Scientist: A leucine on a strand of the target, thiopurine S-methyltransferase from Bacteroidota, meets both a strand and a helix of this 94-residue minibinder.

The target sequence is MNNKQCCTESSDKVLDQNYWDGQYKANTTGWDLGVISPPLKAYIDAIEDKNRAILIPGCGNTYEAAYLLEMGFTNITVIDIAPTLIRILQQKFATNNNIQIVLGDFFKHQGSYDLIIEQTFFCALPPTMRQEYVAKMHDLLAKNGKLAGVLFNRTFTAGPPFGGSQEEYKLLFKDAFEVLTMDVSKNSITPRANTELFIELKKMDATNVNLYKLEGIITNDSTSAVVSKLEKLESVLNVSINTDYTILLLVSTNEFPLSDLQEVLSYDNNLKINKI

The starting binder is NKGGNKLIVELSDGDEGLSLYSDLTISGPDVDDVDNIGVSLSMRIKAKGYTEEEIDEAYEEVFDIFMEVLEDLFPEEKLEVIEEKMKKEFEKVR

Here is the predicted structure of the unmutated complex.
């Protein structure tokens, strides 16, 4: 499968199917813990309803799926773009009816899940895709659904992995999710103290989360003006623009006709906004 | 749904109107009897605006993806039987 729509133009690396499959073949995914992270294990141990629909997206998190199956969970889906990982999963779980193994692009996946488990998937994505991640997670979660897992609370000199901060993540997820937990992991090993956050985010069911393509944004000052004008609309809760100024995430209580958004942005003839 | 190897492949052409979901199940005894290998295929497709030739190419792509994943999971003798039965299942869904 050729994933030509990944963020190819914003970095020296194309982080597509071929890239990630090559990393699994070479075993060079250097942030792999070798086990389920302790805070995520503790979270899973507290779940009583084993019939929840659970999705695990990402680049090779076989430990979470194995643990969930060991703990008696019956409705697990794993999705990854890398055929090598899918073969590993098939070898491990081929006869288990409690897990579905999907080779596919997470951002094109369709489904409805009570829980999505995040471990090492967010950090594998170019930061320019973070708004799309938020929208897709919101879309895939059922009513009252939750996103739970671990995010990096540090920067990296070269990605992947890509990092961030607690403050950045709170702004990114604002109003699309209710932040139930976003704390420095208490179970972190000392050499990596304060570098990981455990998250538990609840889908805000009453909000609309929409993505738009932006053209004409050149500077951070221009993005601040766009955000300021859109936030003045009564139904708008949060506006977020990605780091290359091409994607706008709009969180609102009402849908907006595209023409209303275009009218708000008409102050700059070079700005265009289109629905994705 | 009893044991066996299950594989789901999802293809999509961005948001342009092609979406193909394929669920392949390989079943059979743990013993060497290749004549008892079962292959079943369930497929859903949305293909607004696509020609029959383009849809056929998507089916062929999915077939090739399945073979790529399966080729390391089964010995050659079993793989040949699986491939033949997959071809028959794909003919049924066309």
């Amino acid at each position: 499968m050729n994933n030509k729509q990944c963020c190819t133009e914003s970095s020296d690396k194309v982080l597509d199917q071929n890239y990630w499959d090559g990393q699994y073949k070479a075993n060079t995914t250097g942030w792999d813990l070798g086990v389920i992270s302790p805070p995520l294990k503790a979270y899973i141990d507290a779940i009583e309803d084993k019939n929840r629909a659970i999705l695990i997206p990402g680049c090779g998190n076989t430990y979470e799926a194995a643990y969930l199956l060991e703990m008696g969970f019956t409705n697990i889906t794993v999705i990854d773009i890398a055929p090598t990982l899918i073969r590993i999963l098939q070898q491990k779980f081929a006869t288990n009816n409690n897990i579905q193994i999907v080779l596919g692009d997470f951002f094109k996946h369709q489904g409805s899940y009570d829980l999505i488990i995040e471990q090492t998937f967010f950090c594998a994505l170019p930061p320019t895709m973070r708004q799309e991640y938020v929208a897709k997670m919101h879309d895939l979660l059922a009513k009252n659904g939750k996103l739970a897992g671990v995010l990096f609370n540090r920067t990296f000199t070269a990605g992947p992995p890509f990092g961030g901060s607690q403050e950045e993540y709170k702004l990114l997820f604002k109003d699309a999710f209710e932040v139930l937990t976003m704390d420095v992991s208490k179970n972190s090993i000392t050499p990596r103290a304060n570098t990981e956050l455990f998250i538990e985010l609840k889908k805000m069911d009453a909000t609309n989360v929409n993505l738009y393509k932006l053209e004409g944004i050149i500077t951070n000052d221009s993005t601040s003006a766009v955000v300021s004008k859109l936030e003045k609309l009564e139904s708008v809760l949060n506006v977020s623009i990605n780091t290359d100024y091409t994607i706008l995430l709009l969180v609102s209580t009402n849908e907006f006709p595209l023409s209303d958004l275009q009218e708000v942005l008409s102050y700059d003839n070079n700005l265009k906004i289109n629905k994705i | 749904n009893k044991g066996g190897n299950k594989l789901i492949v999802e293809l999509s052409d961005g948001d342009e109107g092609l979406s193909l979901y394929s669920d392949l199940t390989i079943s059979g005894p743990d013993v060497d009897d290749v004549d008892n290998i079962g292959v079943s295929l369930s497929m859903r497709i949305k293909a607004k605006g696509y020609t029959e030739e383009e849809i056929d190419e998507a089916y062929e792509e999915v077939f090739d993806i399945f073979m790529e994943v399966l080729e390391d999971l089964f010995p050659e003798e079993k793989l040949e039987v699986i491939e033949e039965k997959m071809k028959k299942e794909f003919e049924k869904v066309r």

How do they fit together?

Colleague: The structures and outcomes here are all computed predictions, and experiments might show something different. That leucine is target L103. The binder's first strand pairs with the backbone of target I101 and L103, while its first helix lies against target L103, I86 and R87. Each step is compared with the parent, the best design so far.

Scientist: What does E to K at position 10 of the binder do?

Colleague: E10, on the first strand, rests against target V102 and H109, hydrogen-bonds to H109 and pairs with the L103 backbone. The mutation is predicted to impair binding, so E10 stays. The variant has no reliable placement, but lysine probably cannot replace glutamate as the histidine's partner.

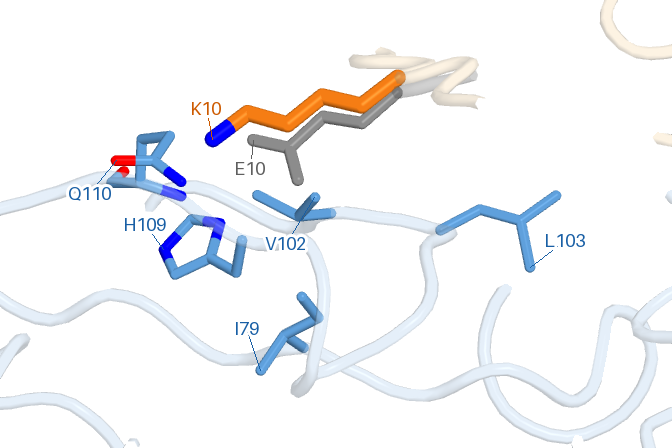
E to K at position 10, overlaid on the parent's pose, with the old side chain gray, the new one orange and target residues, including V102, L103 and H109, blue. Only one of the repeated predictions is pictured each time, with dashes for its possible hydrogen bonds; the text goes by what most predictions agree on, which may be fewer bonds.

Scientist: And I to L at position 65?

Colleague: I65 reaches from the first helix to target L103. Leucine comes out far ahead in the prediction and is carried forward. It keeps that contact, while binder E71 gains a salt bridge to target R87, and binder S12 and V69 gain backbone hydrogen bonds to target K108 and R87, respectively. Moving the side chain's branch outward may seat the helix better.

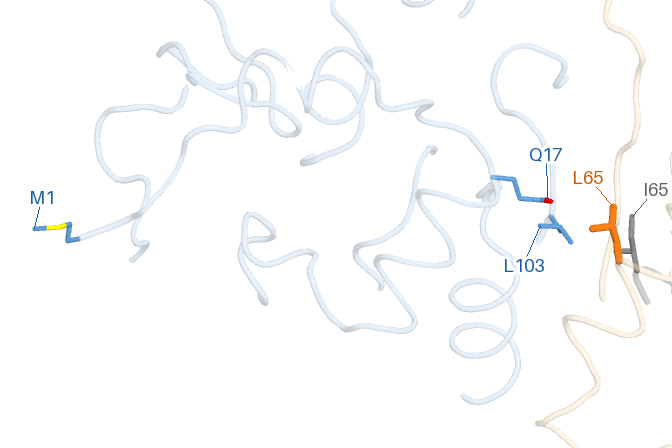
I to L at position 65, with target M1, Q17 and L103.

Scientist: How about V to L at position 9?

Colleague: V9 touches target L103 from the first strand. This variant ranks far lower and is dropped. No dependable pose emerges, though valine suits strands and a longer side chain may crowd this spot.

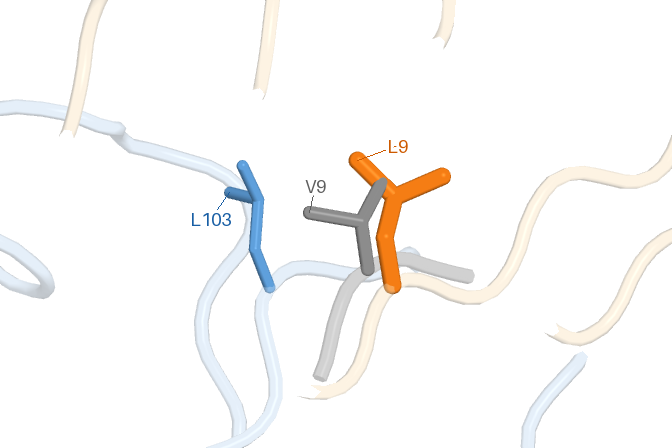
V to L at position 9, with target L103.

Scientist: What about N to Q at position 5 together with D to V at position 13?

Colleague: Both are on the first strand, where N5 lies against target A94 and D13 grazes target K108. The pair is predicted to improve binding and joins the parent. Q5 still meets A94, V13 has no lasting contact, and binder S12 loses its backbone hydrogen bond to K108. Those contacts don't explain the gain, and this step cannot apportion the credit.

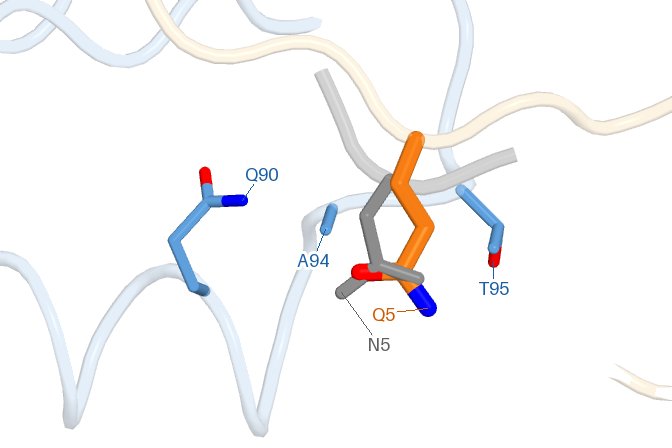
N to Q at position 5, with target Q90, A94 and T95.

Scientist: What happens with L to S at position 65?

Colleague: L65 sits against target L103. Serine is predicted to diminish binding greatly, so leucine remains. The serine makes no stable contact, the binder shifts, and binder V9 also leaves L103, although other strand contacts form. A small polar group probably cannot cover that hydrophobic patch.

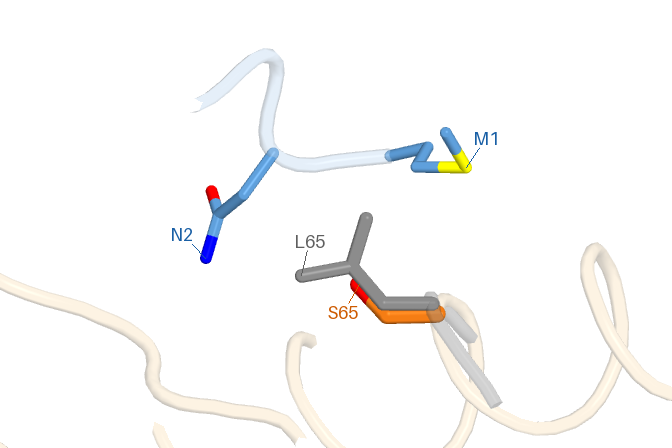
L to S at position 65, with the parent overlaid on the new pose, near target M1 and N2.

Scientist: Take G to V at position 3 with V to I at position 93.

Colleague: G3, in the opening loop, brushes target T95, and V93, in the second helix, has no regular target contact. The variant comes out far behind in the prediction, and neither mutation is kept. V3 brushes target N97, I93 still has no partner, and binder V69 loses its backbone hydrogen bond to target R87. So little change leaves the large drop unexplained.

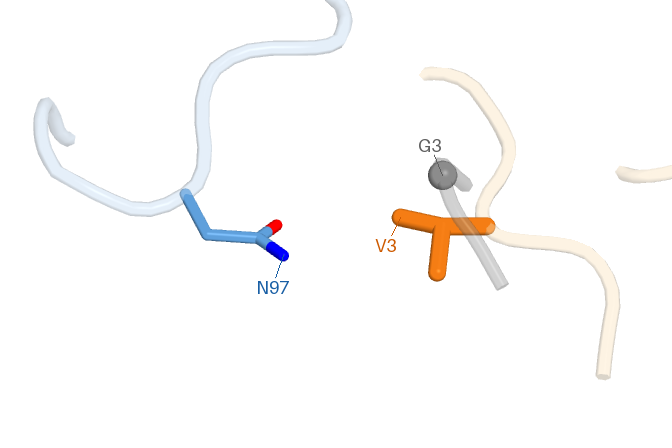
G to V at position 3, with target N97.

Scientist: And S to Y at position 12 with D to W at position 72?

Colleague: S12, on the first strand, contacts target K108. D72, in the loop after the first helix, now only skims target R87 and Q91. Together the mutations rank far lower, and the parent stands. Y12 keeps the K108 contact and W72 lies on target P83 and R87, but the binder shifts and its V9 and L65 both leave target L103. Either bulky ring might be displacing it.

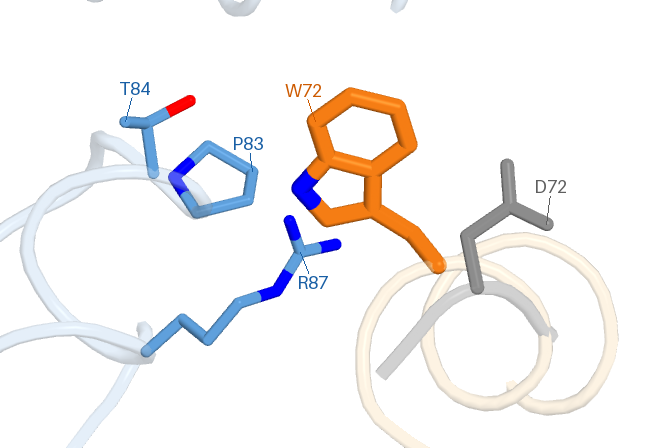
D to W at position 72, with the parent overlaid on the new pose, near target P83, T84 and R87.

Scientist: How does S to E at position 12 fare?

Colleague: The serine, again, lies against target K108. Glutamate is predicted to impair binding severely and is not kept. It holds that contact and adds a salt bridge to K108, so the contacts don't account for the loss. An exposed charge pair may not repay the cost of shedding water.

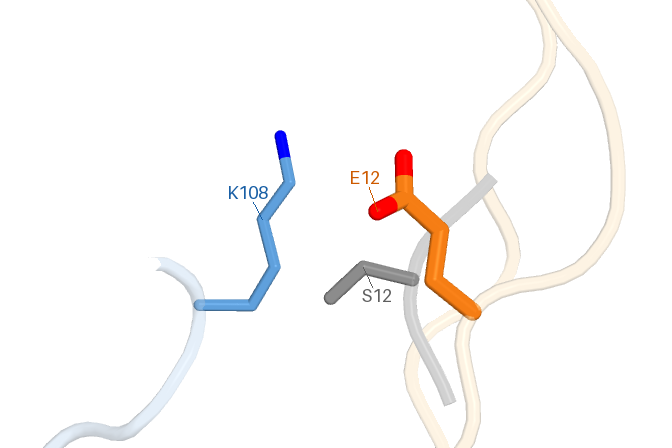
S to E at position 12, with target K108.

Scientist: What of L to F at position 7?

Colleague: L7, on the first strand, leans on target Q90. The prediction comes out about level, and the parent keeps leucine. F7 also meets Q90. Binder G14 and E71 gain backbone hydrogen bonds, while binder I8 loses its pairing with target I101 and binder V69 lets go of target R87. The gains and losses may cancel.

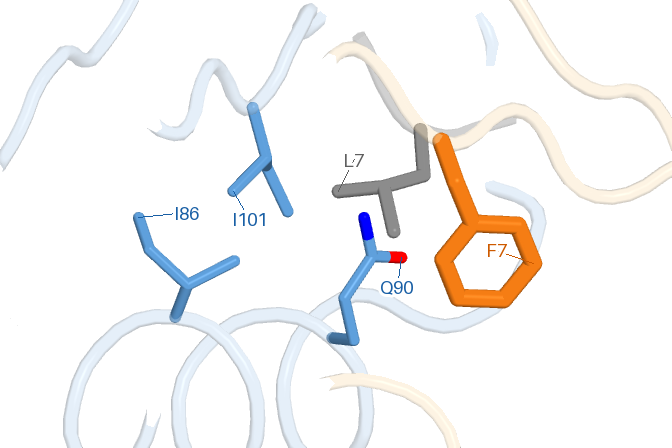
L to F at position 7, with target I86, Q90 and I101.

Scientist: Suppose Q to L at position 5 comes with G to E at position 14.

Colleague: Q5 rests on target A94, and G14, in a loop, just reaches target K108. This pair is predicted to diminish binding sharply and is set aside. There is no trustworthy pose to interpret. Losing either the polar amide or glycine's flexibility could be responsible.

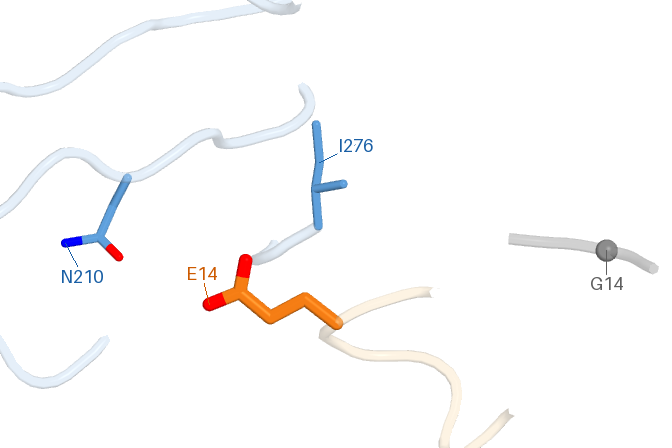
G to E at position 14, overlaid on the parent's pose, with target N210 and I276.

Scientist: And G to Y at position 14 with L to F at position 65?

Colleague: G14 lightly touches target K108, and L65 covers target L103. The variant ranks far below the parent, which stays. The binder adopts a different pose, in which neither new ring holds a target contact. Phenylalanine may be too large beside L103, but this step doesn't separate the mutations.

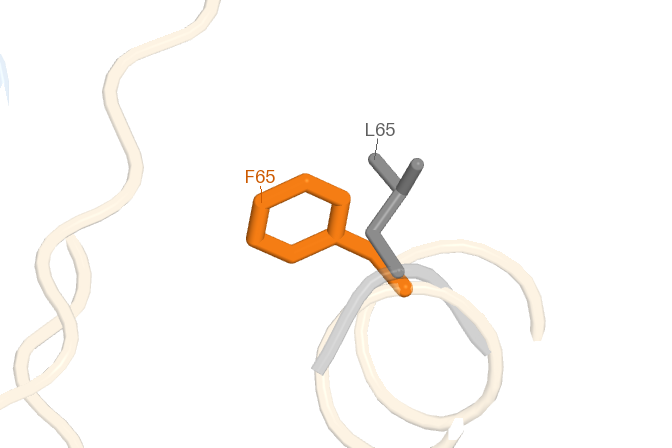
L to F at position 65, with the parent overlaid on the new pose.

Scientist: What about N to D at position 1 with Q to L at position 5?

Colleague: N1, at the binder's tip, has no settled contact, while Q5 meets target A94. These come out far behind in the prediction and are dropped. Again the placement is uncertain. Both variants carrying L5 fare badly, which casts suspicion on it, although it never appears alone.

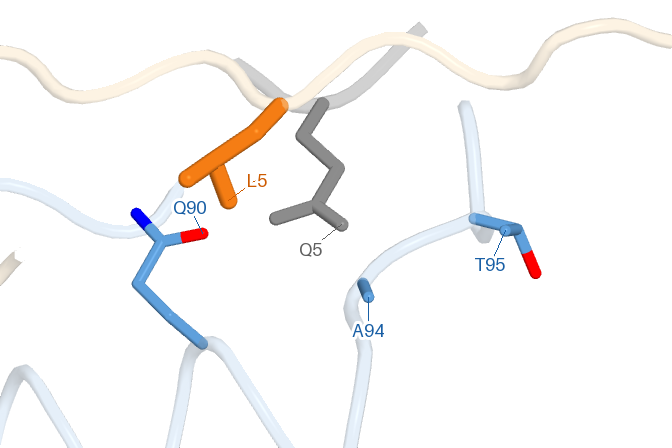
Q to L at position 5, with target Q90, A94 and T95.

Scientist: What does Q to N at position 5 do by itself?

Colleague: It restores the starting residue where Q5 touches target A94, leaving binder V13 in place. It ranks lower, so Q5 stays. N5 keeps the contact and adds hydrogen bonds to the backbone of target F93 and A94, but binder V69 loses its bond to target R87. Glutamine therefore probably contributes to the earlier paired gain, perhaps because its extra length lets strand and helix settle together.

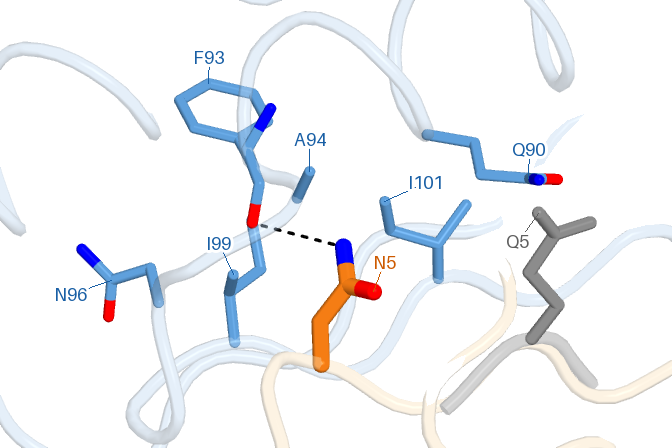
Q to N at position 5, with the parent overlaid on the new pose, near target Q90, F93 and A94.

Scientist: And D to F at position 72?

Colleague: D72 makes only glancing contact with target R87 and Q91. Phenylalanine is predicted to impair binding greatly, so aspartate remains. F72 lies on target P83, T84 and R87, but the pose shifts and binder E68 and V69 lose their backbone hydrogen bonds to R87. As may happen with tryptophan, the ring seems to win its contacts at the expense of the helix.

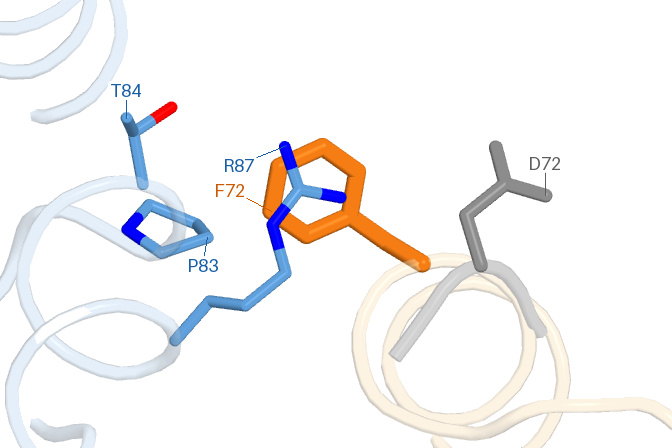
D to F at position 72, with the parent overlaid on the new pose, near target P83, T84 and R87.

Scientist: How about L to F at position 65 alone?

Colleague: L65 is the helix's contact with target L103. This variant comes out far behind in the prediction, and leucine is retained. F65 finds no stable partner, the binder shifts, and its E68 loses contacts with target P83 and R87, while new hydrogen bonds form near its N-terminus. Alongside isoleucine and serine, this suggests that the position needs leucine's size and shape as well as hydrophobicity.

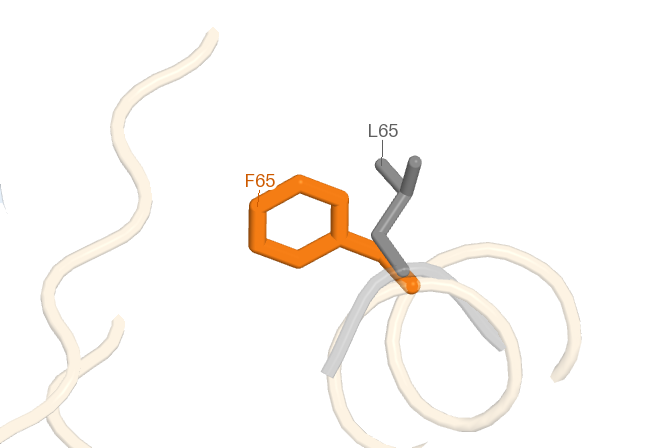
L to F at position 65, with the parent superimposed on the new pose.

Scientist: What happens with G to N at position 4?

Colleague: G4, in the opening loop, grazes target A94 and T95. Asparagine is predicted to boost binding and is carried forward. N4 touches those residues just as lightly, but binder K6 gains a backbone pairing with A94. The mutation may favor a loop shape that extends the strand's hydrogen bonding.

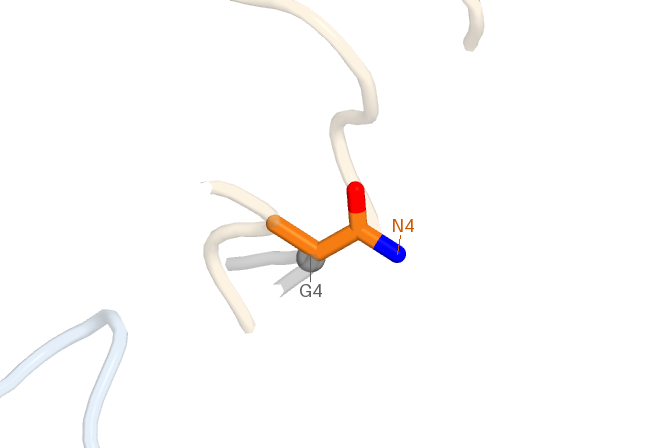
G to N at position 4 in close-up.

Scientist: Which design ranks highest overall?

Colleague: The one combining G to N at position 4, N to Q at position 5, D to V at position 13 and I to L at position 65. It ranks far higher than the start, and its interface is predicted with confidence.

Its sequence is NKGNQKLIVELSVGDEGLSLYSDLTISGPDVDDVDNIGVSLSMRIKAKGYTEEEIDEAYEEVFDLFMEVLEDLFPEEKLEVIEEKMKKEFEKVR

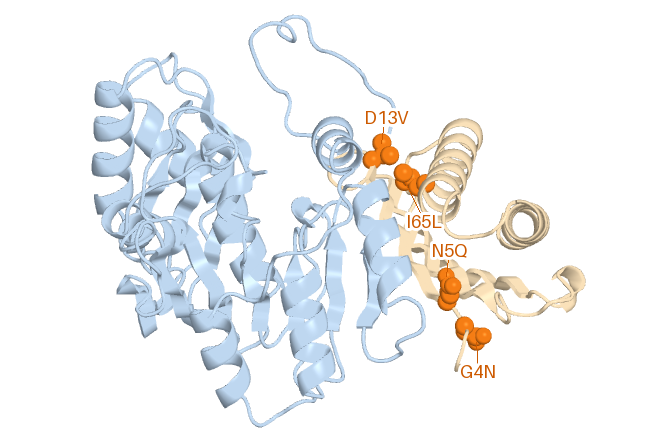
The whole final complex, with the target pale blue, the binder pale orange and side chains that differ from the start as orange spheres.

Scientist: So what does this target want from a binder?

Colleague: The predictions favor a strand whose I8 and E10 pair with the backbone around target I101 and L103, with the glutamate also bonding to target H109. Target L103 is best covered by a compact valine at binder position 9 and a leucine at 65. Binder E68, V69, E71 and L73 gather around target R87, supplying hydrogen bonds, hydrophobic contact and an opposite charge. At the binder's edges, the predictions prefer asparagine at 4, glutamine at 5 and a small serine at 12, while 7 accepts leucine or phenylalanine.

They disfavor lysine at 10, leucine at 9, glutamate at 12, serine or phenylalanine at 65, an aromatic ring at 72 and possibly leucine at 5. In these models, extra contacts do not make up for disturbing the fit around target L103 and R87.